Designing a nanobody against a glycan binding protein Y3-like domain

A tyrosine, with its broad ring and polar tip, sits on one strand of the target site, among charged side chains and bordering loops. The target is a glycan binding protein Y3-like domain-containing protein from leotiomyceta, and the binder is a nanobody. All structures and binding outcomes here are computed, not measured.

Target sequence: MKTTTILATLAVVLGASIDGVTATCFRSGDIFQDKGNARWHVERACKGYDNQQGFFQGTFAAGESKYTCVQGSTTQKYDITVRNENTNAAIDLNDDDCVLRLHNEINGCDHGGDSTVSGWRFIVDPNNGIC

Starting nanobody: QVQLVESGGGSVQPGESLRLSCQASGRLSNFLSVAWYRQAPGKQRELVARITYIGKTIYGDSAWGRFTISRDNTRNTVYLQMTSLNVEDTAVYYCNGERPAPGGPYILEDYWGRGTQVTVSS

The two are predicted to dock like this:
Amino acid sequence: MKTTTILATLAVVLGASIDGVTATCFRSGDIFQDKGNARWHVERACKGYDNQQGFFQGTFAAGESKYTCVQGSTTQKYDITVRNENTNAAIDLNDDDCVLRLHNEINGCDHGGDSTVSGWRFIVDPNNGIC
Amino acid sequence: QVQLVESGGGSVQPGESLRLSCQASGRLSNFLSVAWYRQAPGKQRELVARITYIGKTIYGDSAWGRFTISRDNTRNTVYLQMTSLNVEDTAVYYCNGERPAPGGPYILEDYWGRGTQVTVSS
């Protein structure tokens, strides 16, 4: 009669819209040789490990882009970028959000991705070569 | 000091084509990516197209299927070929470059050109 229909519709629409506002996949170039390895490097970059702070942990100054190159295999590297798109404020990046958003560029894009979501830009770009 | 200089803008009629150029005063190969953005009066700046240092491309929704970005490292120039132009493409088009700051690859610096006007009107 009433309550069941509303709840299902709302959840699906909200999740899809926010995650895909400006998301785009690279349409050419290297494909990830090993998505699991790429996700593993993202987790370490976002959360750190073994008393090492993750590269993307902490506060991004207004408009700041942080970039790192990670050697994924003997022939493939990952160019990874995170930018705080707010040009007026320094913002702390939550570790779990960092992981989620960078993982989306891997899971959703065989050639890597470059997405803007909720005032942040996230890039994971597999390329042939060495760092 | 690196500068990005746009050219090729102008007035055209709907359905016509234009090619924009963005020339870097330094080495284009030092940029991780170069992009075209546009801003129409009263609107937010939006991505039109981006090309990375090895030639991978991303296009904004407004450009999909009509515009092509390319780069020529020997001329230090990035091009935007625009076809099937319509009135809604009227805007100032800006060249943007991102490259690592001197002294390390960990922070990117943004460079912006002054823009070139594209006007599509009948």
């Amino acid at each position: 009669m009433k309550t069941t229909t509303i709840l299902a519709t709302l959840a699906v629409v909200l999740g899809a819209s926010i995650d895909g506002v400006t998301a785009t996949c690279f349409r050419s170039g290297d494909i990830f040789q090993d998505k699991g390895n790429a996700r593993w490097h993202v987790e370490r970059a976002c959360k750190g490990y073994d008393n090492q702070q993750g590269f993307f942990q902490g506060t991004f100054a207004a408009g700041e882009s942080k970039y790192t190159c990670v050697q994924g295999s003997t022939t493939q590297k990952y160019d990874i970028t995170v930018r705080n798109e707010n040009t007026n404020a320094a913002i702390d990046l939550n570790d779990d959000d960092c992981v989620l958003r960078l993982h989306n560029e891997i899971n959703g894009c065989d050639h890597g991705g470059d997405s803007t979501v909720s005032g942040w830009r996230f890039i994971v770009d597999p390329n042939n070569g060495i760092c | 000091q690196v500068q990005l200089v746009e050219s090729g803008g102008g007035s055209v009629q709907p359905g016509e084509s234009l090619r924009l150029s963005c020339q870097a005063s330094g080495r284009l190969s030092n940029f991780l990516s170069v992009a075209w953005y546009r801003q129409a009066p009263g609107k937010q700046r939006e991505l039109v197209a981006r090309i990375t240092y090895i030639g991978k491309t991303i296009y904004g929704d407004s450009a999909w299927g009509r515009f092509t970005i390319s780069r020529d490292n020997t001329r230090n120039t990035v091009y935007l070929q625009m076809t099937s132009l319509n009135v809604e493409d009227t805007a100032v088009y800006y060249c943007n470059g991102e490259r690592p700051a001197p002294g390390g690859p960990y922070i990117l610096e943004d460079y912006w050109g002054r823009g070139t006007q594209v006007t599509v009107s009948s």

Numbering is sequential along each chain, not by an antibody scheme. Substitutions are always in the binder, whose recognition loops are called CDRs. Each design is compared with the incumbent, the best so far. At first that is the starting nanobody, which has no reliable predicted position on the target.

Q: L108R puts arginine in place of a CDR3 leucine whose contacts are unknown. How would you describe its impact on predicted binding?

A: Negative, most likely. This design cannot be placed reliably either, so no contacts explain the decline.

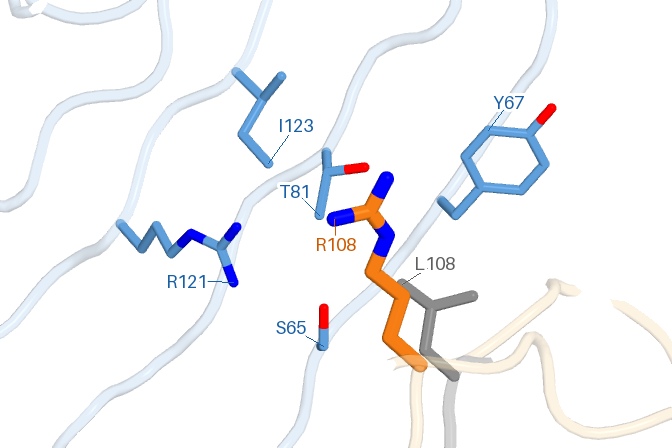
L108R, with the old side chain gray, the new one orange, and target S65, Y67, T81, R121 and I123 blue. The close-ups each come from a single predicted structure, whose polar contacts are dashed; the text counts only contacts that most of the models share.

Q: I58M in CDR2 and Y106N in CDR3 also replace residues with unknown contacts. Would you estimate that they improve, impair or maintain binding?

A: They likely improve predicted binding, and both are carried forward. M58 lies against target T24, C25, F26 and D114, a surface its flexible chain may fit well. N106 rests on target F55 and hydrogen-bonds to the backbone of target Y67 through both its backbone and its side chain. Neither substitution can take sole credit.

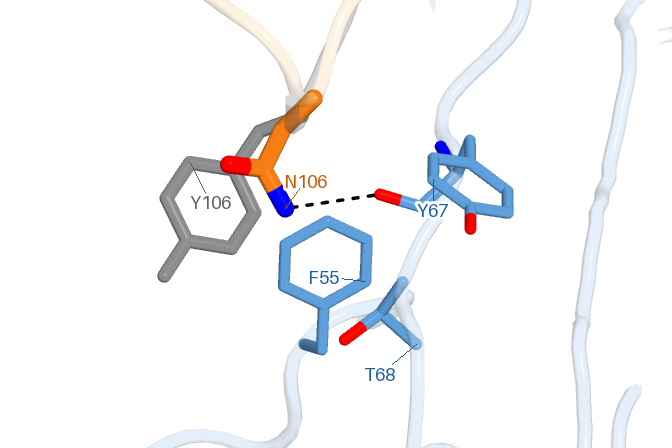
Y106N with target F55, Y67 and T68.

Q: In this incumbent, L108 touches target S65 and Y67. Can you help me understand how L108R affects recognition?

A: Predicted recognition suffers, and the binder's placement becomes uncertain. Arginine may cost a nonpolar contact that nothing in this design makes up for.

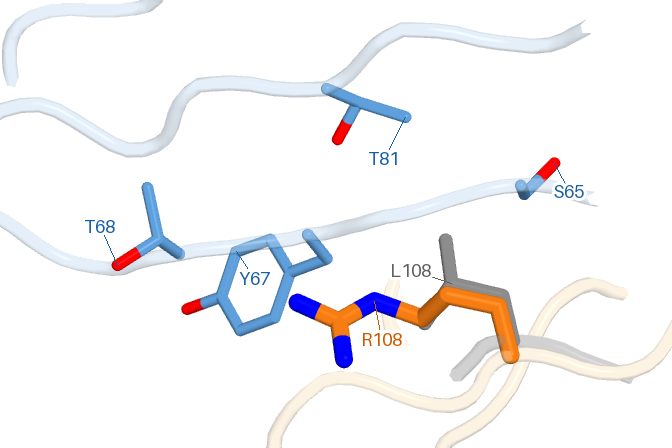
L108R overlaid on the earlier design's pose, with target S65, Y67, T68 and T81.

Q: L32 in CDR1 rests against target Y67. Does L32Y impair binding?

A: Yes, modelled binding is impaired, and no clear arrangement emerges. A bulkier ring may not fit beside Y67.

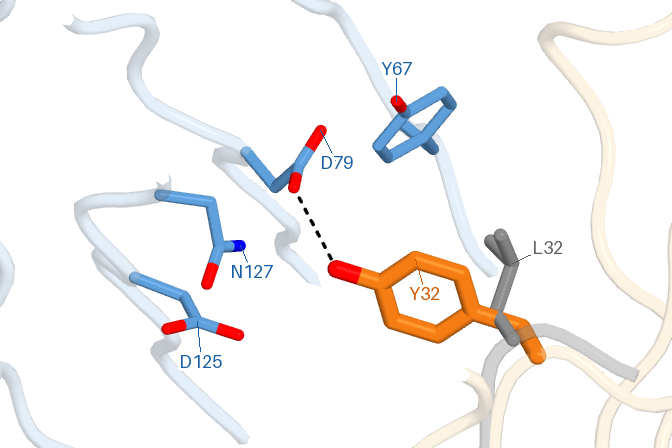
L32Y with target Y67, D79, D125 and N127.

Q: In CDR2, R50 forms a salt bridge with target D114 while close to the like-charged target R121, and T52 touches target F26. Up, down or flat: binding after R50I and T52S?

A: Far down, by prediction, with no dependable pose. Isoleucine cannot form the salt bridge and serine lacks threonine's methyl group, so either loss could matter.

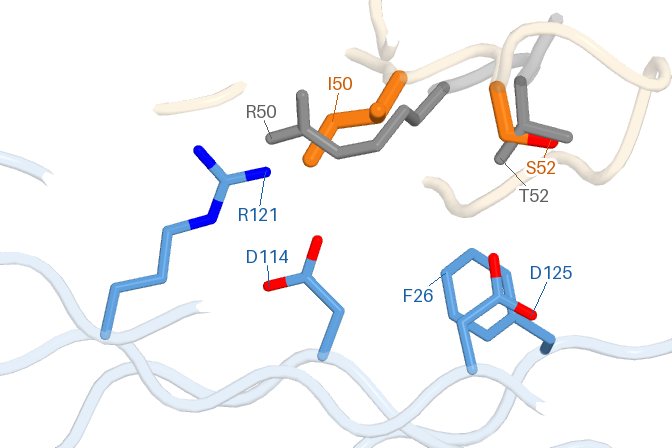
R50I and T52S with target F26, D114, R121 and D125.

Q: T52 and M58 both contact target F26, while N106 meets target F55 and Y67. How would you describe the impact of T52F, M58E and N106Y?

A: Strongly negative, the prediction says, and the complex is no longer well defined. Added bulk at 52, a charge at 58 and the lost amide at 106 are all plausible causes.

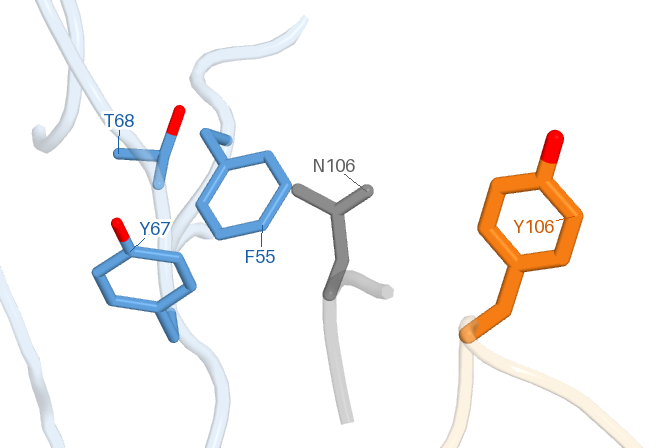
N106Y overlaid on the earlier design's pose, with target F55, Y67 and T68.

Q: R50 pairs with target D114. Would you estimate that R50K improves, impairs or maintains binding?

A: It likely impairs predicted binding, leaving the placement unclear. Lysine keeps the charge, which suggests that arginine's reach or its forked, hydrogen-bonding tip also matters.

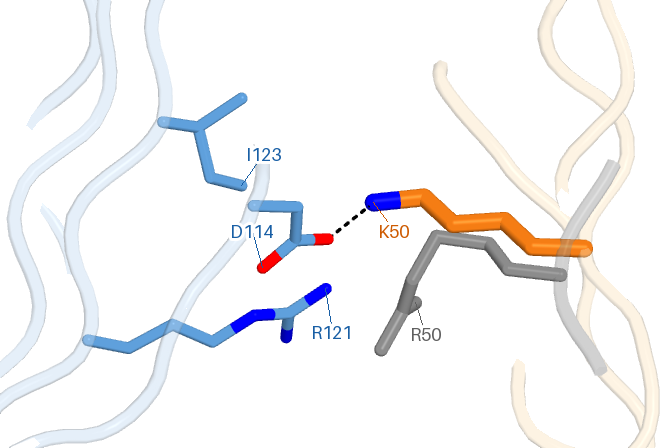
R50K with target D114, R121 and I123.

Q: M58 lies against target T24, C25, F26 and D114. I wonder, what does M58E alone do to recognition?

A: Predicted recognition suffers badly, and no reliable pose remains. Glutamate probably pays for shedding water beside the F26 ring, and D114 may repel it.

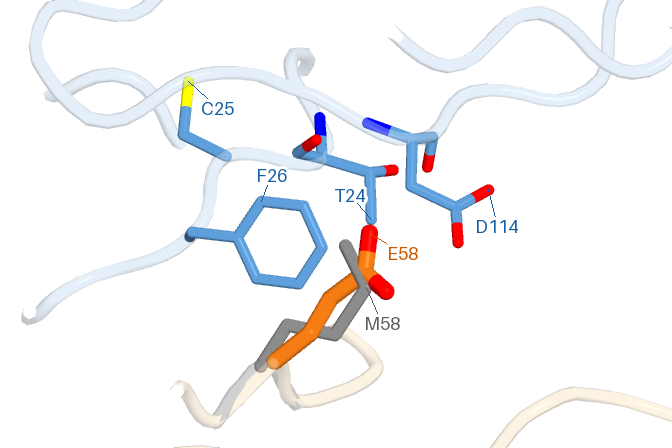
M58E overlaid on the earlier design's pose, with target T24, C25, F26 and D114.

Q: R50 bridges to target D114, and Y53 in CDR2 hydrogen-bonds to target K77 and D79. Do R50P and Y53G impair binding?

A: Yes, computed binding is severely impaired, with no settled placement. Both polar side chains disappear, and rigid proline or flexible glycine could also distort CDR2.

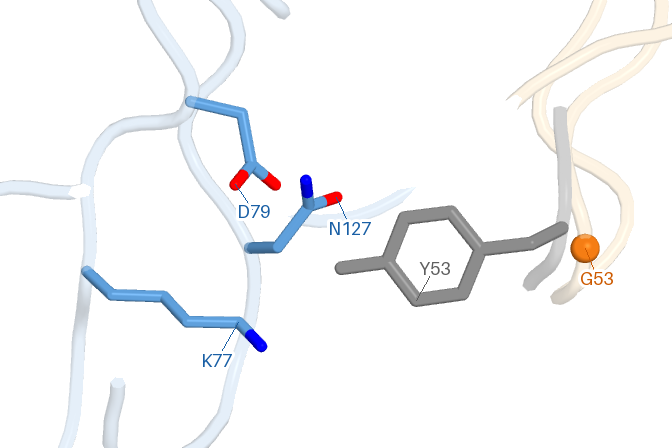
Y53G overlaid on the earlier design's pose, with target K77, D79 and N127.

Q: I54 in CDR2 touches target N127, A101 in CDR3 has no lasting target contact, and L108 touches target S65 and Y67. Up, down or flat: binding after I54K, A101S and L108R?

A: Up, by prediction, and all three join the incumbent. K54 still touches N127 and adds a hydrogen bond to the backbone of target N128. R108 lies against target Y67 and T81, hydrogen-bonding to T81, while S101 finds no steady partner. Binder L32 and the N106 side chain let go of Y67. Since L108R alone was unfavorable, its companions may either accommodate it or outweigh its cost.

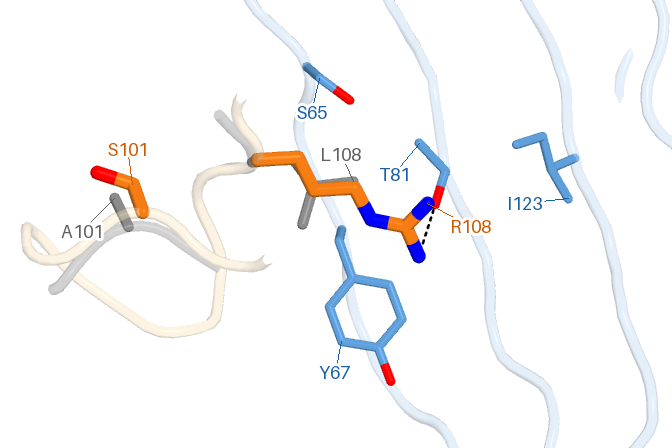
L108R and A101S with target S65, Y67, T81 and I123.

Q: Y53 bonds to target K77 and D79, the backbone of T57 in CDR2 bonds to target R27 and S28, and N106 meets target F55 and Y67. How would you describe the impact of Y53K, T57Q and N106I?

A: Very negative for expected binding, and the pose becomes doubtful. Lysine at 53 may be repelled by target K77, though the three effects cannot be separated.

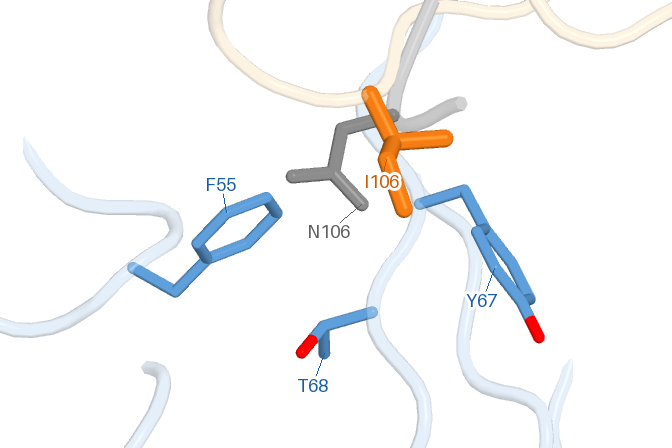
N106I with target F55, Y67 and T68.

Q: G103 in CDR3 makes no consistent target contact. Would you estimate that G103S improves, impairs or maintains binding?

A: It likely improves modelled binding, and is kept. S103 has no regular partner either, but binder N106 regains its side-chain hydrogen bond to the target Y67 backbone. Serine is less flexible than glycine and may steady the loop.

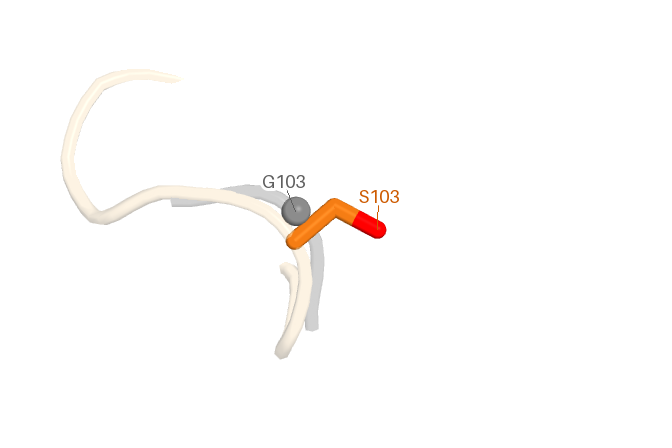
G103S, with no target residue near enough to be drawn.

Q: T52 touches target F26, K54 meets target N127 and N128, and the T57 backbone bonds to target R27 and S28. Can you help me understand how T52S, K54A and T57E affect recognition?

A: Predicted recognition suffers. S52 only grazes target F26 and D125, and A54 brushes N127 without the bond to N128. E57 keeps the backbone bonds. Binder Y53 gains a hydrogen bond to target N127 and binder R108 a contact with target S65, apparently too little to offset the shorter side chains or the added negative charge.

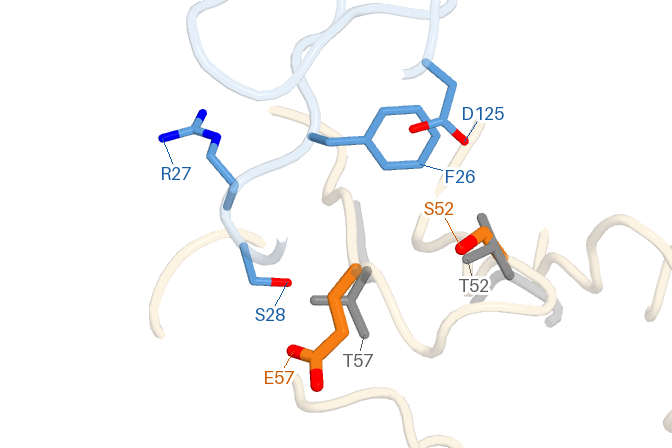
T57E and T52S with target F26, R27, S28 and D125.

Q: Y59 in CDR2 only skims target T24. Does Y59S impair binding?

A: Yes, expected binding is impaired. S59 makes glancing contact with target R27 instead. Such faint contacts do not explain the result; perhaps the ring supports the nanobody's own structure.

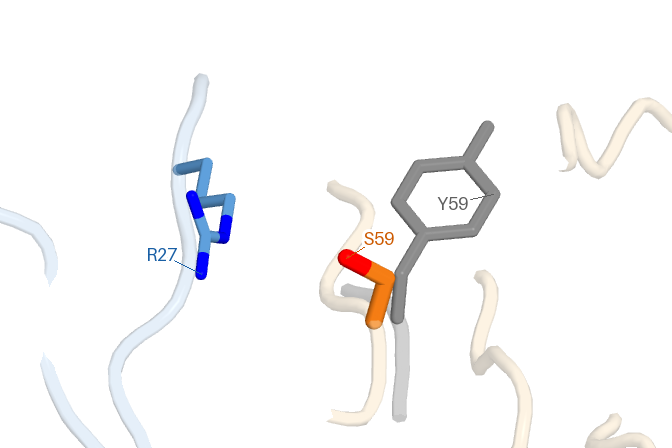
Y59S with target R27.

Q: T52 sits against target F26. Up, down or flat: binding after T52I?

A: Sharply down in the prediction, with no trustworthy placement. Isoleucine is larger and lacks the hydroxyl. Since designs with serine or phenylalanine here also fell behind, threonine's particular size and polarity seem to suit this spot.

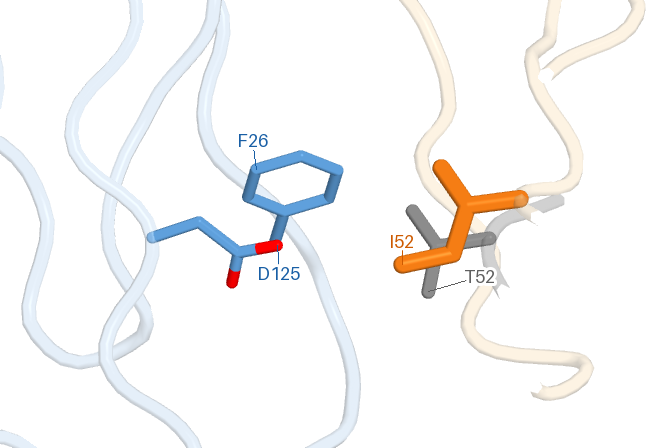
T52I with target F26 and D125.

Q: P100 in CDR3 has no persistent target contact. How would you describe the impact of P100L on predicted binding?

A: Positive, most likely, and this design becomes the incumbent. L100 rests on target Y67, and binder L32 returns to that residue as binder R108 leaves it. The leucines probably give the ring a better nonpolar partner, and removing proline may let the loop adjust.

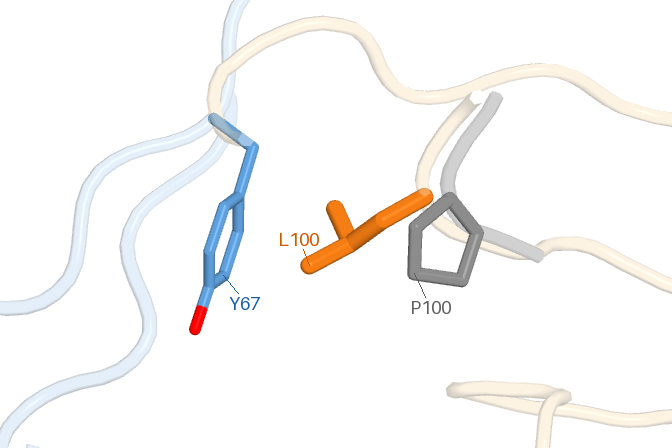
P100L with target Y67.

Q: Y53 bonds to target K77 and D79. K56 in CDR2 lies along target F26, S28 and G29, forms a salt bridge with target D125, and hydrogen-bonds to the backbones of target H111 and P126. Would you estimate that Y53N and K56H improve, impair or maintain binding?

A: They likely impair predicted binding greatly, and the pose is unresolved. Asparagine may be too short to stand in for tyrosine, while histidine lacks lysine's reach and dependable charge.

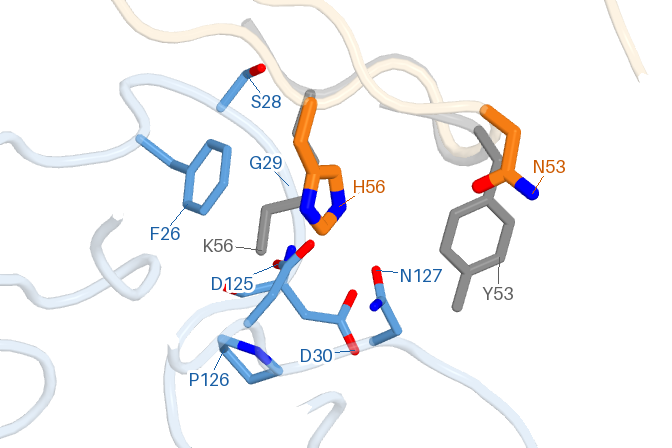
K56H and Y53N with target F26, S28, G29, D30, D125, P126 and N127.

Q: K56 holds that network around target D125, and T57 bonds to target R27 and S28. R108 bonds to target T81 and, backbone to backbone, to target S65, while lying near target R121. I wonder, how do K56V, T57I and R108L affect recognition?

A: Modelled recognition suffers heavily, and no convincing complex emerges. These nonpolar side chains cannot supply the salt bridge to D125 or the hydrogen bond to T81, which may explain the loss, although no single substitution is isolated.

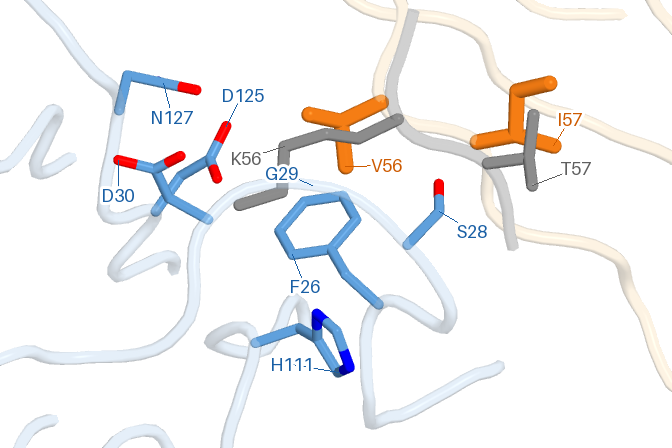
K56V and T57I with target F26, S28, G29, D30, H111, D125 and N127.

The best design overall carries I54K, I58M, P100L, A101S, G103S, Y106N and L108R. It is predicted to bind far better than the start, with a confidently modelled interface.

Final nanobody: QVQLVESGGGSVQPGESLRLSCQASGRLSNFLSVAWYRQAPGKQRELVARITYKGKTMYGDSAWGRFTISRDNTRNTVYLQMTSLNVEDTAVYYCNGERLSPSGPNIREDYWGRGTQVTVSS

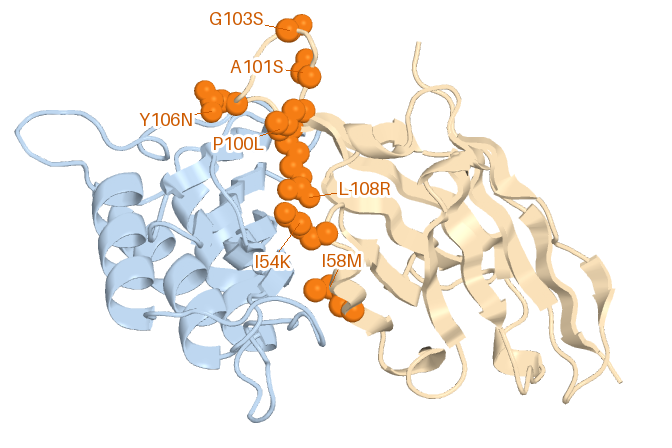
The whole final complex, with the target pale blue, the binder pale orange, and side chains that differ from the start as orange spheres.

The predictions favor a binder that engages target F26 and its surroundings with CDR2. That means methionine at 58 and threonine at 52 against the ring, arginine at 50 for target D114, and lysine at 56 for target D125. Tyrosine at 53 reaches target K77 and D79, lysine at 54 reaches the target N128 backbone, and position 57 bonds through its own backbone.

Around target Y67, they favor leucines at 32 and 100 and asparagine at 106, perhaps steadied by serine at 103. Arginine at 108 bonds to target T81, but is favored only in company with other substitutions. Binder E98 and D110 form salt bridges with target R121 and R83, respectively, though neither is tested by substitution.

The predictions argue against an acidic residue at 58, extra bulk at 32 or 52, lysine in place of arginine at 50, and trimming Y59 to serine. Every design that replaces Y53 or K56 also fares far worse, always alongside other substitutions, so those long, hydrogen-bonding side chains look best retained.